# Antibody Fv variants against reactive intermediate/imine deaminase

The target, reactive intermediate/imine deaminase: MKSIINTDKAPQPIGPYSQGIVADGGKLIFTAGQVGVNPATGDFVAGGIKEQVQQALENLKAVLEAGGGSLADVVKTTVFLKDLNDFAALNEVFALYFTQRQPARSAIQAARLPKDALVEIEAIAVV

The starting Fv, numbered sequentially along each chain: VH: QITLKESGPTLVKPTQTLTLTCTFSGFDIATDVLNFSWIRQPPGKALEWLALIADMQEPQNNPSLKSRLTVTKDTSKNQVVLTMTNMDPVDTATYYCARLSGKDSKAYWGQGTLVTVSS VL: DIQMTQSPSSLSTSVGDRVTITCRASQGVSKHVAWYQQKPGKAPKLLIYEASRLASGVASRFSGSGSGTDFTFTISSLQPEDVATYFCQQLYKLPTTFGQGTKLEIK

The predicted pose of the binder on its target:
């Protein structure tokens, strides 16, 4: 069971995430970081940041489902960006995949990502 | 510009092991992201994917051929090698190495090599 | 495995005509479909990727559309050099699979 934290004593979110999530009981699923690689080609998807975020989230969804969960069960995401100026594009795609009771999120610019990926995303879920 | 070239025998006998080599130009498999497939096309038939070798995941073989296939890389020669055991006349095909569409919106295919399996 | 079924298997039409070829996946593949042109004795040439995106250096008369299970490839005005076999490929999951092809001829 997850519930949304919202308090006026901290800044309000500026994107599709919650200030925090309370998770009560259940099994934990931890994913490895996912990059925008299509498993059928073994390469990064064509396009740019939006396409790579979308593919990374599709990969996370597949991993969560194999573990008995779904994107709806995610309580926390951590996002590593090559370029933090991509924050708006990140938010556009996240809003398509996390539509209700959005997970808590950290997003930072990394010095370098694996094979110069534009994004890497990991998730924690509670089922 | 990335180019790929298949090399190996064009005639093998049934039960023999086929070894094919894909040599890369314009791409360094030691440092660049590797993402190549072996694909074959029997005469007059559809393409069939055989195997994937990539840096971002473990090599994958077509389940229908699973234990017959081994794909390895030789970074010192900038090559990927396909080994296929227990060849049979039904394995007669043109064999391609290919980099399927990736982030540069391009696909790269070798010219292909016809391998005939007959006694 | 995901089967890719093309229609028609062959097509004969005139220069300047619009050509439409369809591909149906046996299960949903999102937009992860590519279209290829293959001439006799040659390797396939990528025309369309991600269902609708034109590959680099490919003429604008080629286009694609679709999502899920139903995909369409179109040549807006057939040219003599377009005589070839065309086929689709799903790149949604392994084994990646190909359609059986559509042989296109000019009558």
């Amino acid at each position: 069971m997850k519930s949304i934290i919202n308090t006026d004593k901290a800044p309000q979110p500026i994107g599709p995430y919650s200030q925090g999530i309370v998770a009560d009981g259940g099994k934990l699923i931890f994913t490895a970081g996912q990059v925008g690689v299509n498993p059928a080609t073994g390469d990064f998807v064509a396009g740019g940041i939006k396409e790579q975020v979308q593919q990374a989230l599709e990969n996370l969804k597949a991993v969560l489902e194999a573990g008995g969960g779904s994107l709806a069960d995610v309580v926390k995401t951590t996002v590593f960006l090559k370029d933090l100026n991509d924050f708006a594009a990140l938010n556009e795609v996240f809003a398509l995949y996390f539509t209700q009771r959005q997970p808590a999120r950290s997003a930072i610019q990394a010095a370098r990502l694996p094979k110069d990926a534009l994004v890497e995303i990991e998730a924690i879920a509670v089922v | 510009q990335i180019t790929l070239k298949e090399s190996g025998p064009t005639l093998v006998k049934p039960t023999q092991t086929l070894t094919l080599t894909c040599t890369f130009s314009g791409f360094d498999i030691a440092t660049d992201v590797l993402n190549f497939s072996w694909i074959r096309q029997p005469p007059g038939k559809a393409l069939e994917w055989l195997a994937l070798i990539a840096d971002m995941q473990e090599p994958q073989n077509n389940p229908s051929l699973k234990s017959r296939l081994t794909v390895t890389k030789d970074t010192s020669k900038n090559q990927v090698v396909l080994t296929m055991t227990n060849m049979d006349p039904v394995d007669t095909a043109t064999y391609y190495c290919a980099r399927l569409s990736g982030k540069d919106s391009k696909a790269y295919w070798g010219q292909g090599t016809l391998v005939t399996v007959s006694s | 495995d995901i089967q890719m079924t093309q229609s028609p298997s062959s097509l004969s039409t005139s220069v300047g005509d619009r050509v439409t070829i369809t591909c149906r996946a046996s299960q949903g593949v999102s937009k992860h479909v590519a279209w290829y042109q293959q001439k006799p004795g040659k390797a396939p040439k990528l025309l369309i990727y991600e269902a609708s995106r034109l590959a680099s250096g490919v003429a604008s008369r080629f286009s694609g559309s679709g999502s899920g299970t139903d995909f369409t490839f179109t040549i807006s005005s057939l040219q003599p050099e377009d005589v070839a076999t065309y086929f689709c490929q799903q790149l949604y999951k392994l084994p990646t699979t190909f359609g059986q092809g559509t042989k296109l001829e000019i009558k």

All structures and binding outcomes here were computed predictions, and none was measured.

## Design 1: heavy K103E

Predicted binding to the target after heavy K103E was reduced. In the starting design, this CDR-H3 lysine lay against target F44, and their backbones shared a hydrogen bond. The mutant could not be placed reliably, so repulsion between the glutamate and nearby target D43 was only a possible explanation. The starting design remained the baseline.

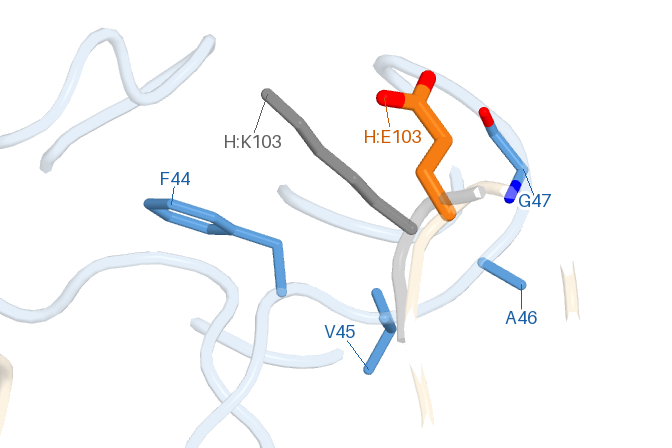
Heavy K103E, with the old side chain in gray, the new one in orange, and target F44, V45, A46 and G47 in blue. These views use one predicted model apiece and draw its polar contacts as dashes; a bond that most other predictions lack is treated as absent in the text.

## Design 2: heavy N35R and S105L

Heavy N35R with heavy S105L was expected to weaken the complex greatly. Heavy N35 had rested against target G42 and D43, hydrogen bonding to the latter, while heavy S105 only grazed target A46. No dependable model of the new complex emerged. Arginine may have been too long for the space beside the target loop, but the loss could not be assigned to either mutation, and both were dropped.

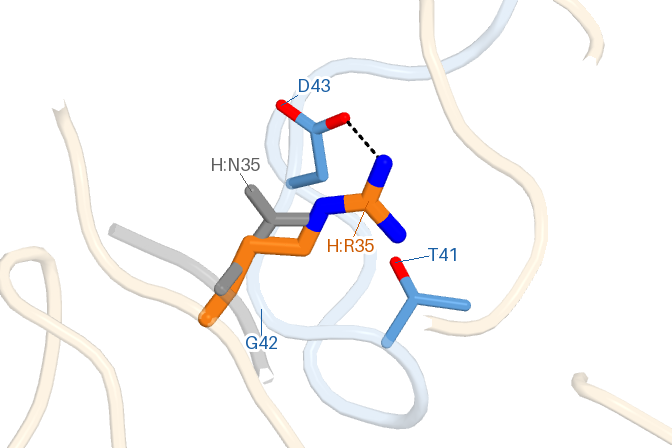
Heavy N35R beside target T41, G42 and D43.

## Design 3: heavy L100W

According to the prediction, the heavy L100W variant bound better than the baseline. The CDR-H3 leucine had hardly reached target T41, whereas the tryptophan settled against it, probably because the broad indole filled space that leucine left open.

The surroundings shifted too. Heavy L34 gained contact with target D43, F44 and K115, while heavy N35 lost its packing with target D43 and heavy K103 let go of target F44. Heavy W100 was carried forward.

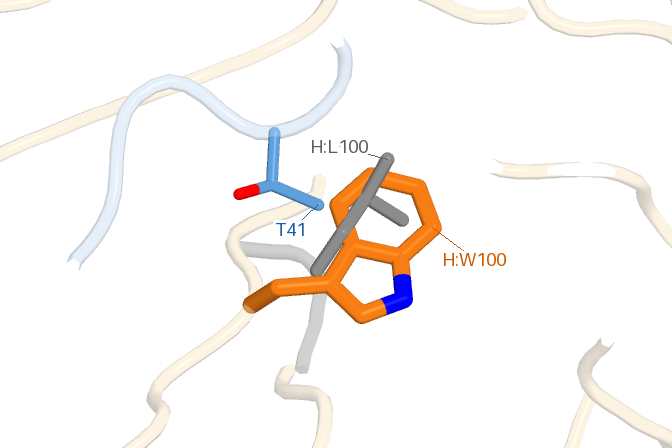
Heavy L100W beside target T41.

## Design 4: heavy A54Y

Modelled binding after heavy A54Y fell sharply. The tyrosine met target G42, as the CDR-H2 alanine had, but heavy L34 came away from target D43 and F44, and heavy M56 from target V37. A glycine lets a partner approach its backbone closely, and a large ring there plausibly wedged the surfaces apart. The alanine stayed.

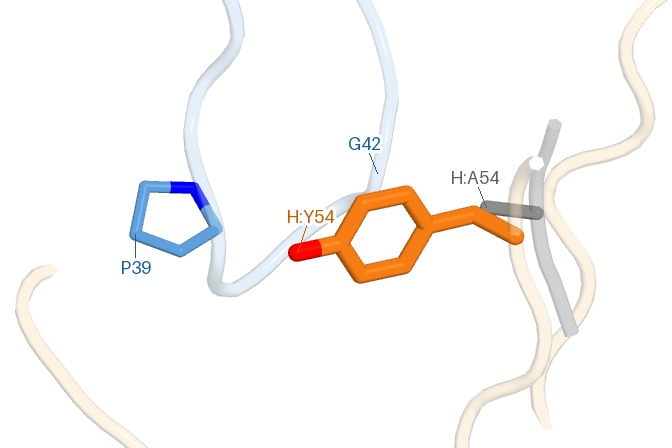
Heavy A54Y with target P39 and G42.

## Design 5: heavy N35L and M56D

Heavy N35L with heavy M56D was expected to give a much weaker complex. In the baseline, heavy N35 sat against target T41 and G42, and heavy M56 against target V37 and K115. The variant's binding geometry was too uncertain to read. Leucine removed a polar group beside the target loop, and aspartate put a charge where methionine had covered a valine. Either could have been costly, and neither was kept.

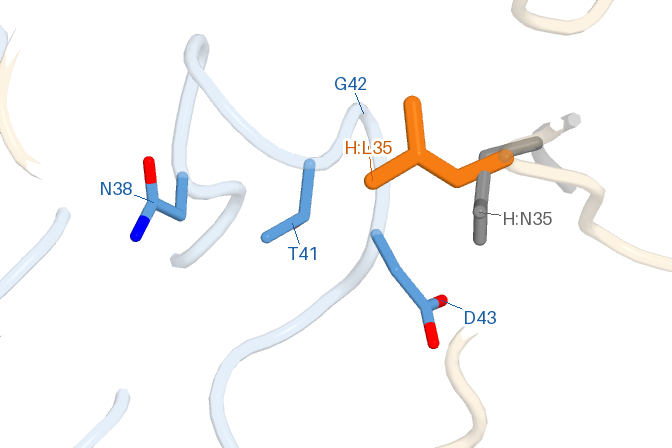
Heavy N35L, laid onto the earlier design's pose, with target N38, T41, G42 and D43.

## Design 6: heavy G102T and light H32F

The prediction had the variant with heavy G102T and light H32F binding far better than the baseline. The threonine kept glycine's backbone hydrogen bond to target D43, added a bond to the backbone of target F44, and nestled against target F44 and A46. Its hydroxyl and methyl groups seemed well matched to a loop offering both exposed backbone and nonpolar side chains. In CDR-L1, the phenylalanine traded histidine's hydrogen bond to target E58 for hydrophobic contact with target V45.

Elsewhere, light E50 engaged target A46 through packing and a hydrogen bond to its backbone. Heavy V33 reached target K115, while heavy L34 withdrew from target D43, F44 and K115. This comparison could not divide the credit, and both mutations entered the baseline.

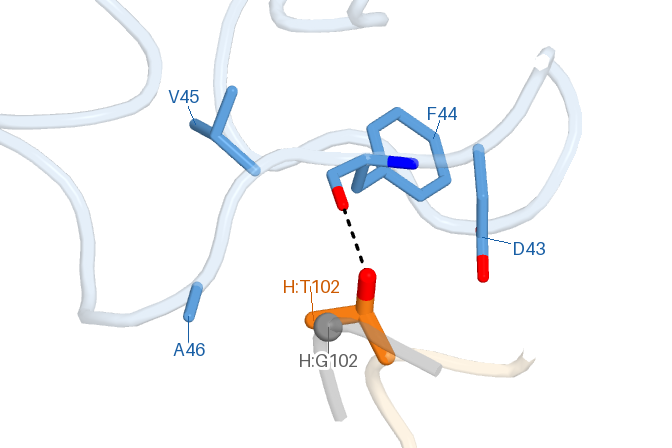
Heavy G102T with target D43, F44, V45 and A46.

## Design 7: heavy A54N and light F32M

Computed binding after heavy A54N and light F32M was reduced. Heavy A54 by now only brushed target G42, and asparagine made fuller contact. Light M32, however, merely skimmed target N38, V45 and Q55, where the ring had sat firmly on V45. Looser packing on the valine, crowding at the glycine, or both could have been responsible. The baseline stood.

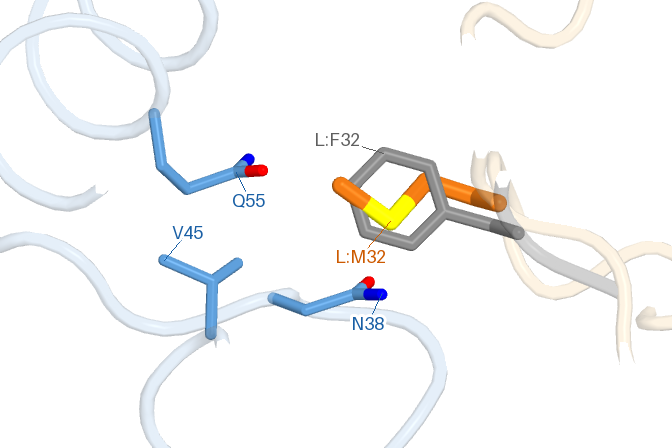
Light F32M with target N38, V45 and Q55.

## Design 8: heavy I29L and M56F

Heavy I29L with heavy M56F was expected to strengthen the complex. The phenylalanine retained methionine's contacts with target V37 and K115 and extended to V35, F44 and P114, a largely nonpolar patch that appeared to suit an aromatic ring. Heavy I29 had made no lasting contact, but heavy L29 hydrogen bonded to target K115 through its backbone, suggesting a small adjustment of CDR-H1. Heavy V33 also gained contact with target D43 and F44. Both mutations were carried forward, their separate contributions unresolved.

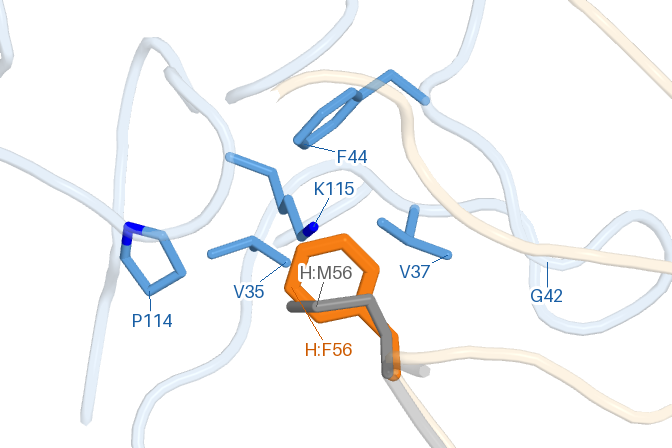
Heavy M56F among target V35, V37, G42, F44, P114 and K115.

## Design 9: heavy D32L and L52E

According to the prediction, the variant with heavy D32L and L52E bound far worse than the baseline. Heavy position 32 kept its backbone hydrogen bond to target K115. Heavy L52 had leaned on target T41, but glutamate made only glancing contact along target P39 to G42, and heavy Q57 lost its packing against target P39. Partly burying a carboxylate without a positive partner was a plausible cost, although heavy D32L could also have contributed. Both were discarded.

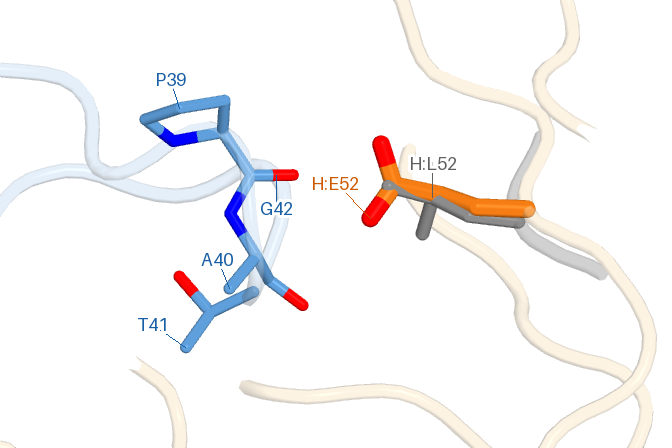
Heavy L52E alongside target P39, A40, T41 and G42.

## Design 10: light R53I

Predicted binding after light R53I was essentially unchanged. The CDR-L2 arginine had lain against target A46, which isoleucine scarcely reached. That contact apparently mattered little, perhaps because heavy T102 and light E50 also covered the same alanine. The baseline kept its arginine.

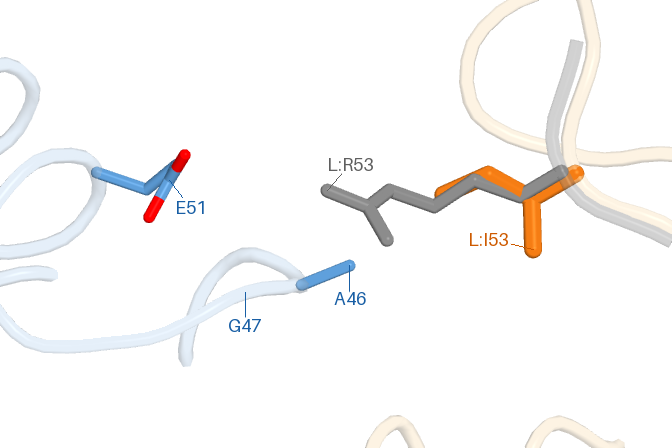
Light R53I near target A46, G47 and E51.

## Design 11: light F32L

Light F32L was expected to weaken the complex. Leucine gave up the ring's contact with target V45 and only grazed target N38. As a single mutation, it isolated the value of light F32 and agreed with the methionine result in design 7. Hydrophobicity alone seemed insufficient without the reach and flat face of the ring, so phenylalanine stayed.

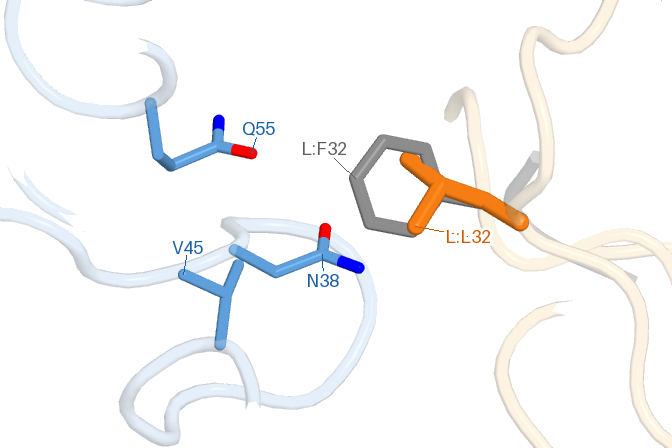
Light F32L with target N38, V45 and Q55.

## Design 12: heavy L52I and light Y92F

In the prediction, the variant with heavy L52I and light Y92F bound about as well as the baseline. Isoleucine preserved leucine's packing against target T41, and either ring at light position 92 made only marginal contact with target A46. These conservative mutations appeared to be tolerated, but neither was adopted.

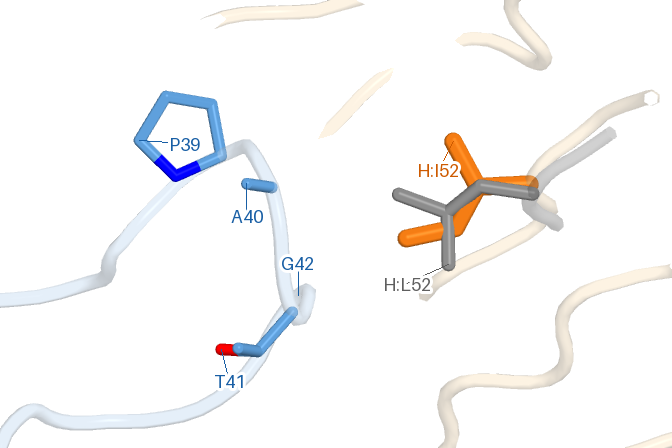
Heavy L52I alongside target P39, A40, T41 and G42.

## Design 13: light S30R and R53Y

Modelled binding after light S30R and R53Y stayed about the same. Light S30 had no persistent partner, whereas arginine hydrogen bonded to target Q55 and lay against target E58. Light Y53 maintained the contact with target A46. The added contacts did not explain the flat result, though ordering and desolvating a flexible arginine may have offset them. The baseline was retained.

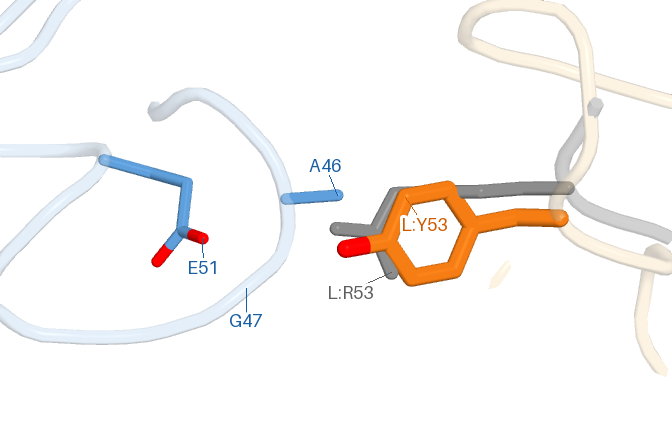
Light R53Y near target A46, G47 and E51.

## Design 14: heavy D55K and light L91F

Heavy D55K with light L91F was expected to weaken the complex severely. Heavy D55 had formed a salt bridge with target K115, and the mutation left two lysines side by side. Light F91 kept the backbone hydrogen bond to target N38 and the contact with T41, but lost leucine's contact with target A40. Heavy F56 also slipped off target V35. Charge reversal was the most obvious suspect, although it was not tested alone. Neither mutation was kept.

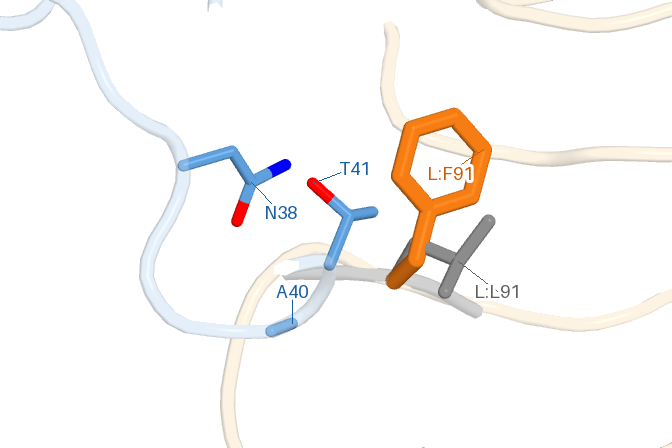
Light L91F with target N38, A40 and T41.

## Design 15: heavy F56L and T102W

According to the prediction, the variant with heavy F56L and T102W bound much worse than the baseline. Leucine still reached target V37, F44 and K115, but no longer V35 or P114. Tryptophan kept the backbone hydrogen bond to target D43 and spread over target T41, D43, V45 and A46, yet lost both of threonine's interactions with target F44. Heavy V33 also parted from target D43. The added bulk probably could not make up for a poorer fit at one or both sites, and the pair was dropped.

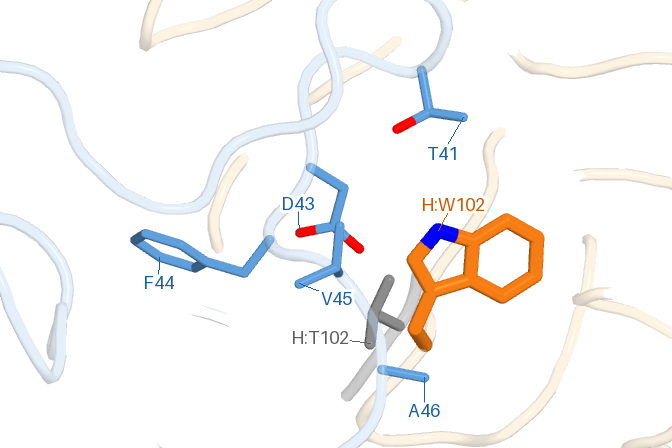
Heavy T102W with target T41, D43, F44, V45 and A46.

## The final design and what the predictions favored

Design 8 was the best overall, with predicted binding far better than that of the starting Fv. It carried heavy I29L, M56F, L100W and G102T, together with light H32F.

Its sequence: VH: QITLKESGPTLVKPTQTLTLTCTFSGFDLATDVLNFSWIRQPPGKALEWLALIADFQEPQNNPSLKSRLTVTKDTSKNQVVLTMTNMDPVDTATYYCARWSTKDSKAYWGQGTLVTVSS VL: DIQMTQSPSSLSTSVGDRVTITCRASQGVSKFVAWYQQKPGKAPKLLIYEASRLASGVASRFSGSGSGTDFTFTISSLQPEDVATYFCQQLYKLPTTFGQGTKLEIK

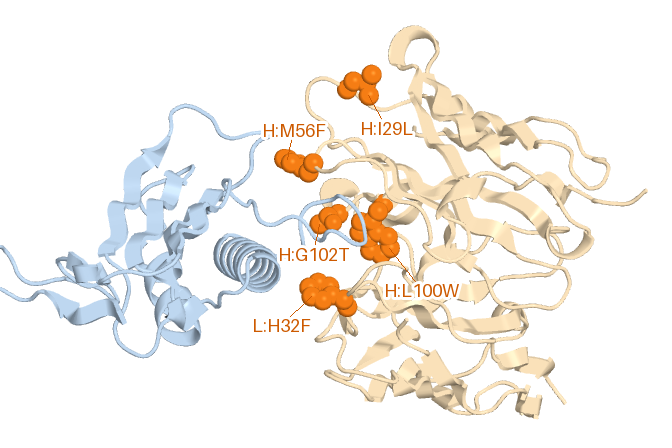
The whole final complex, with the target in pale blue, the binder in pale orange and the side chains that differ from the start as orange spheres.

The predictions favored a binder that enclosed the target loop from V35 to A46, along with neighboring P114 and K115. Aromatic side chains suited three sites: heavy W100 against target T41, light F32 against target V45, and heavy F56 across the patch around target V37 and F44. A compact hydrogen-bonding residue, heavy T102, fitted along target D43 and F44. The evidence for heavy F56 and T102 came only from paired mutations.

Around that core, the preferred designs kept a small residue at heavy 54, asparagine at heavy 35, a branched aliphatic residue at heavy 52 and leucine at light 91. Target K115 was held by the acidic heavy D55 and the backbone of CDR-H1. Light positions 30, 53 and 92 tolerated the mutations tried without a predicted gain.

Single mutations argued against a bulky ring at heavy 54, leucine in place of the ring at light 32 and, in the starting design, glutamate at heavy 103. With less certainty about the cause, paired mutations also disfavored an acid at heavy 52 or 56, a large side chain at heavy 102, and a positive charge facing target K115.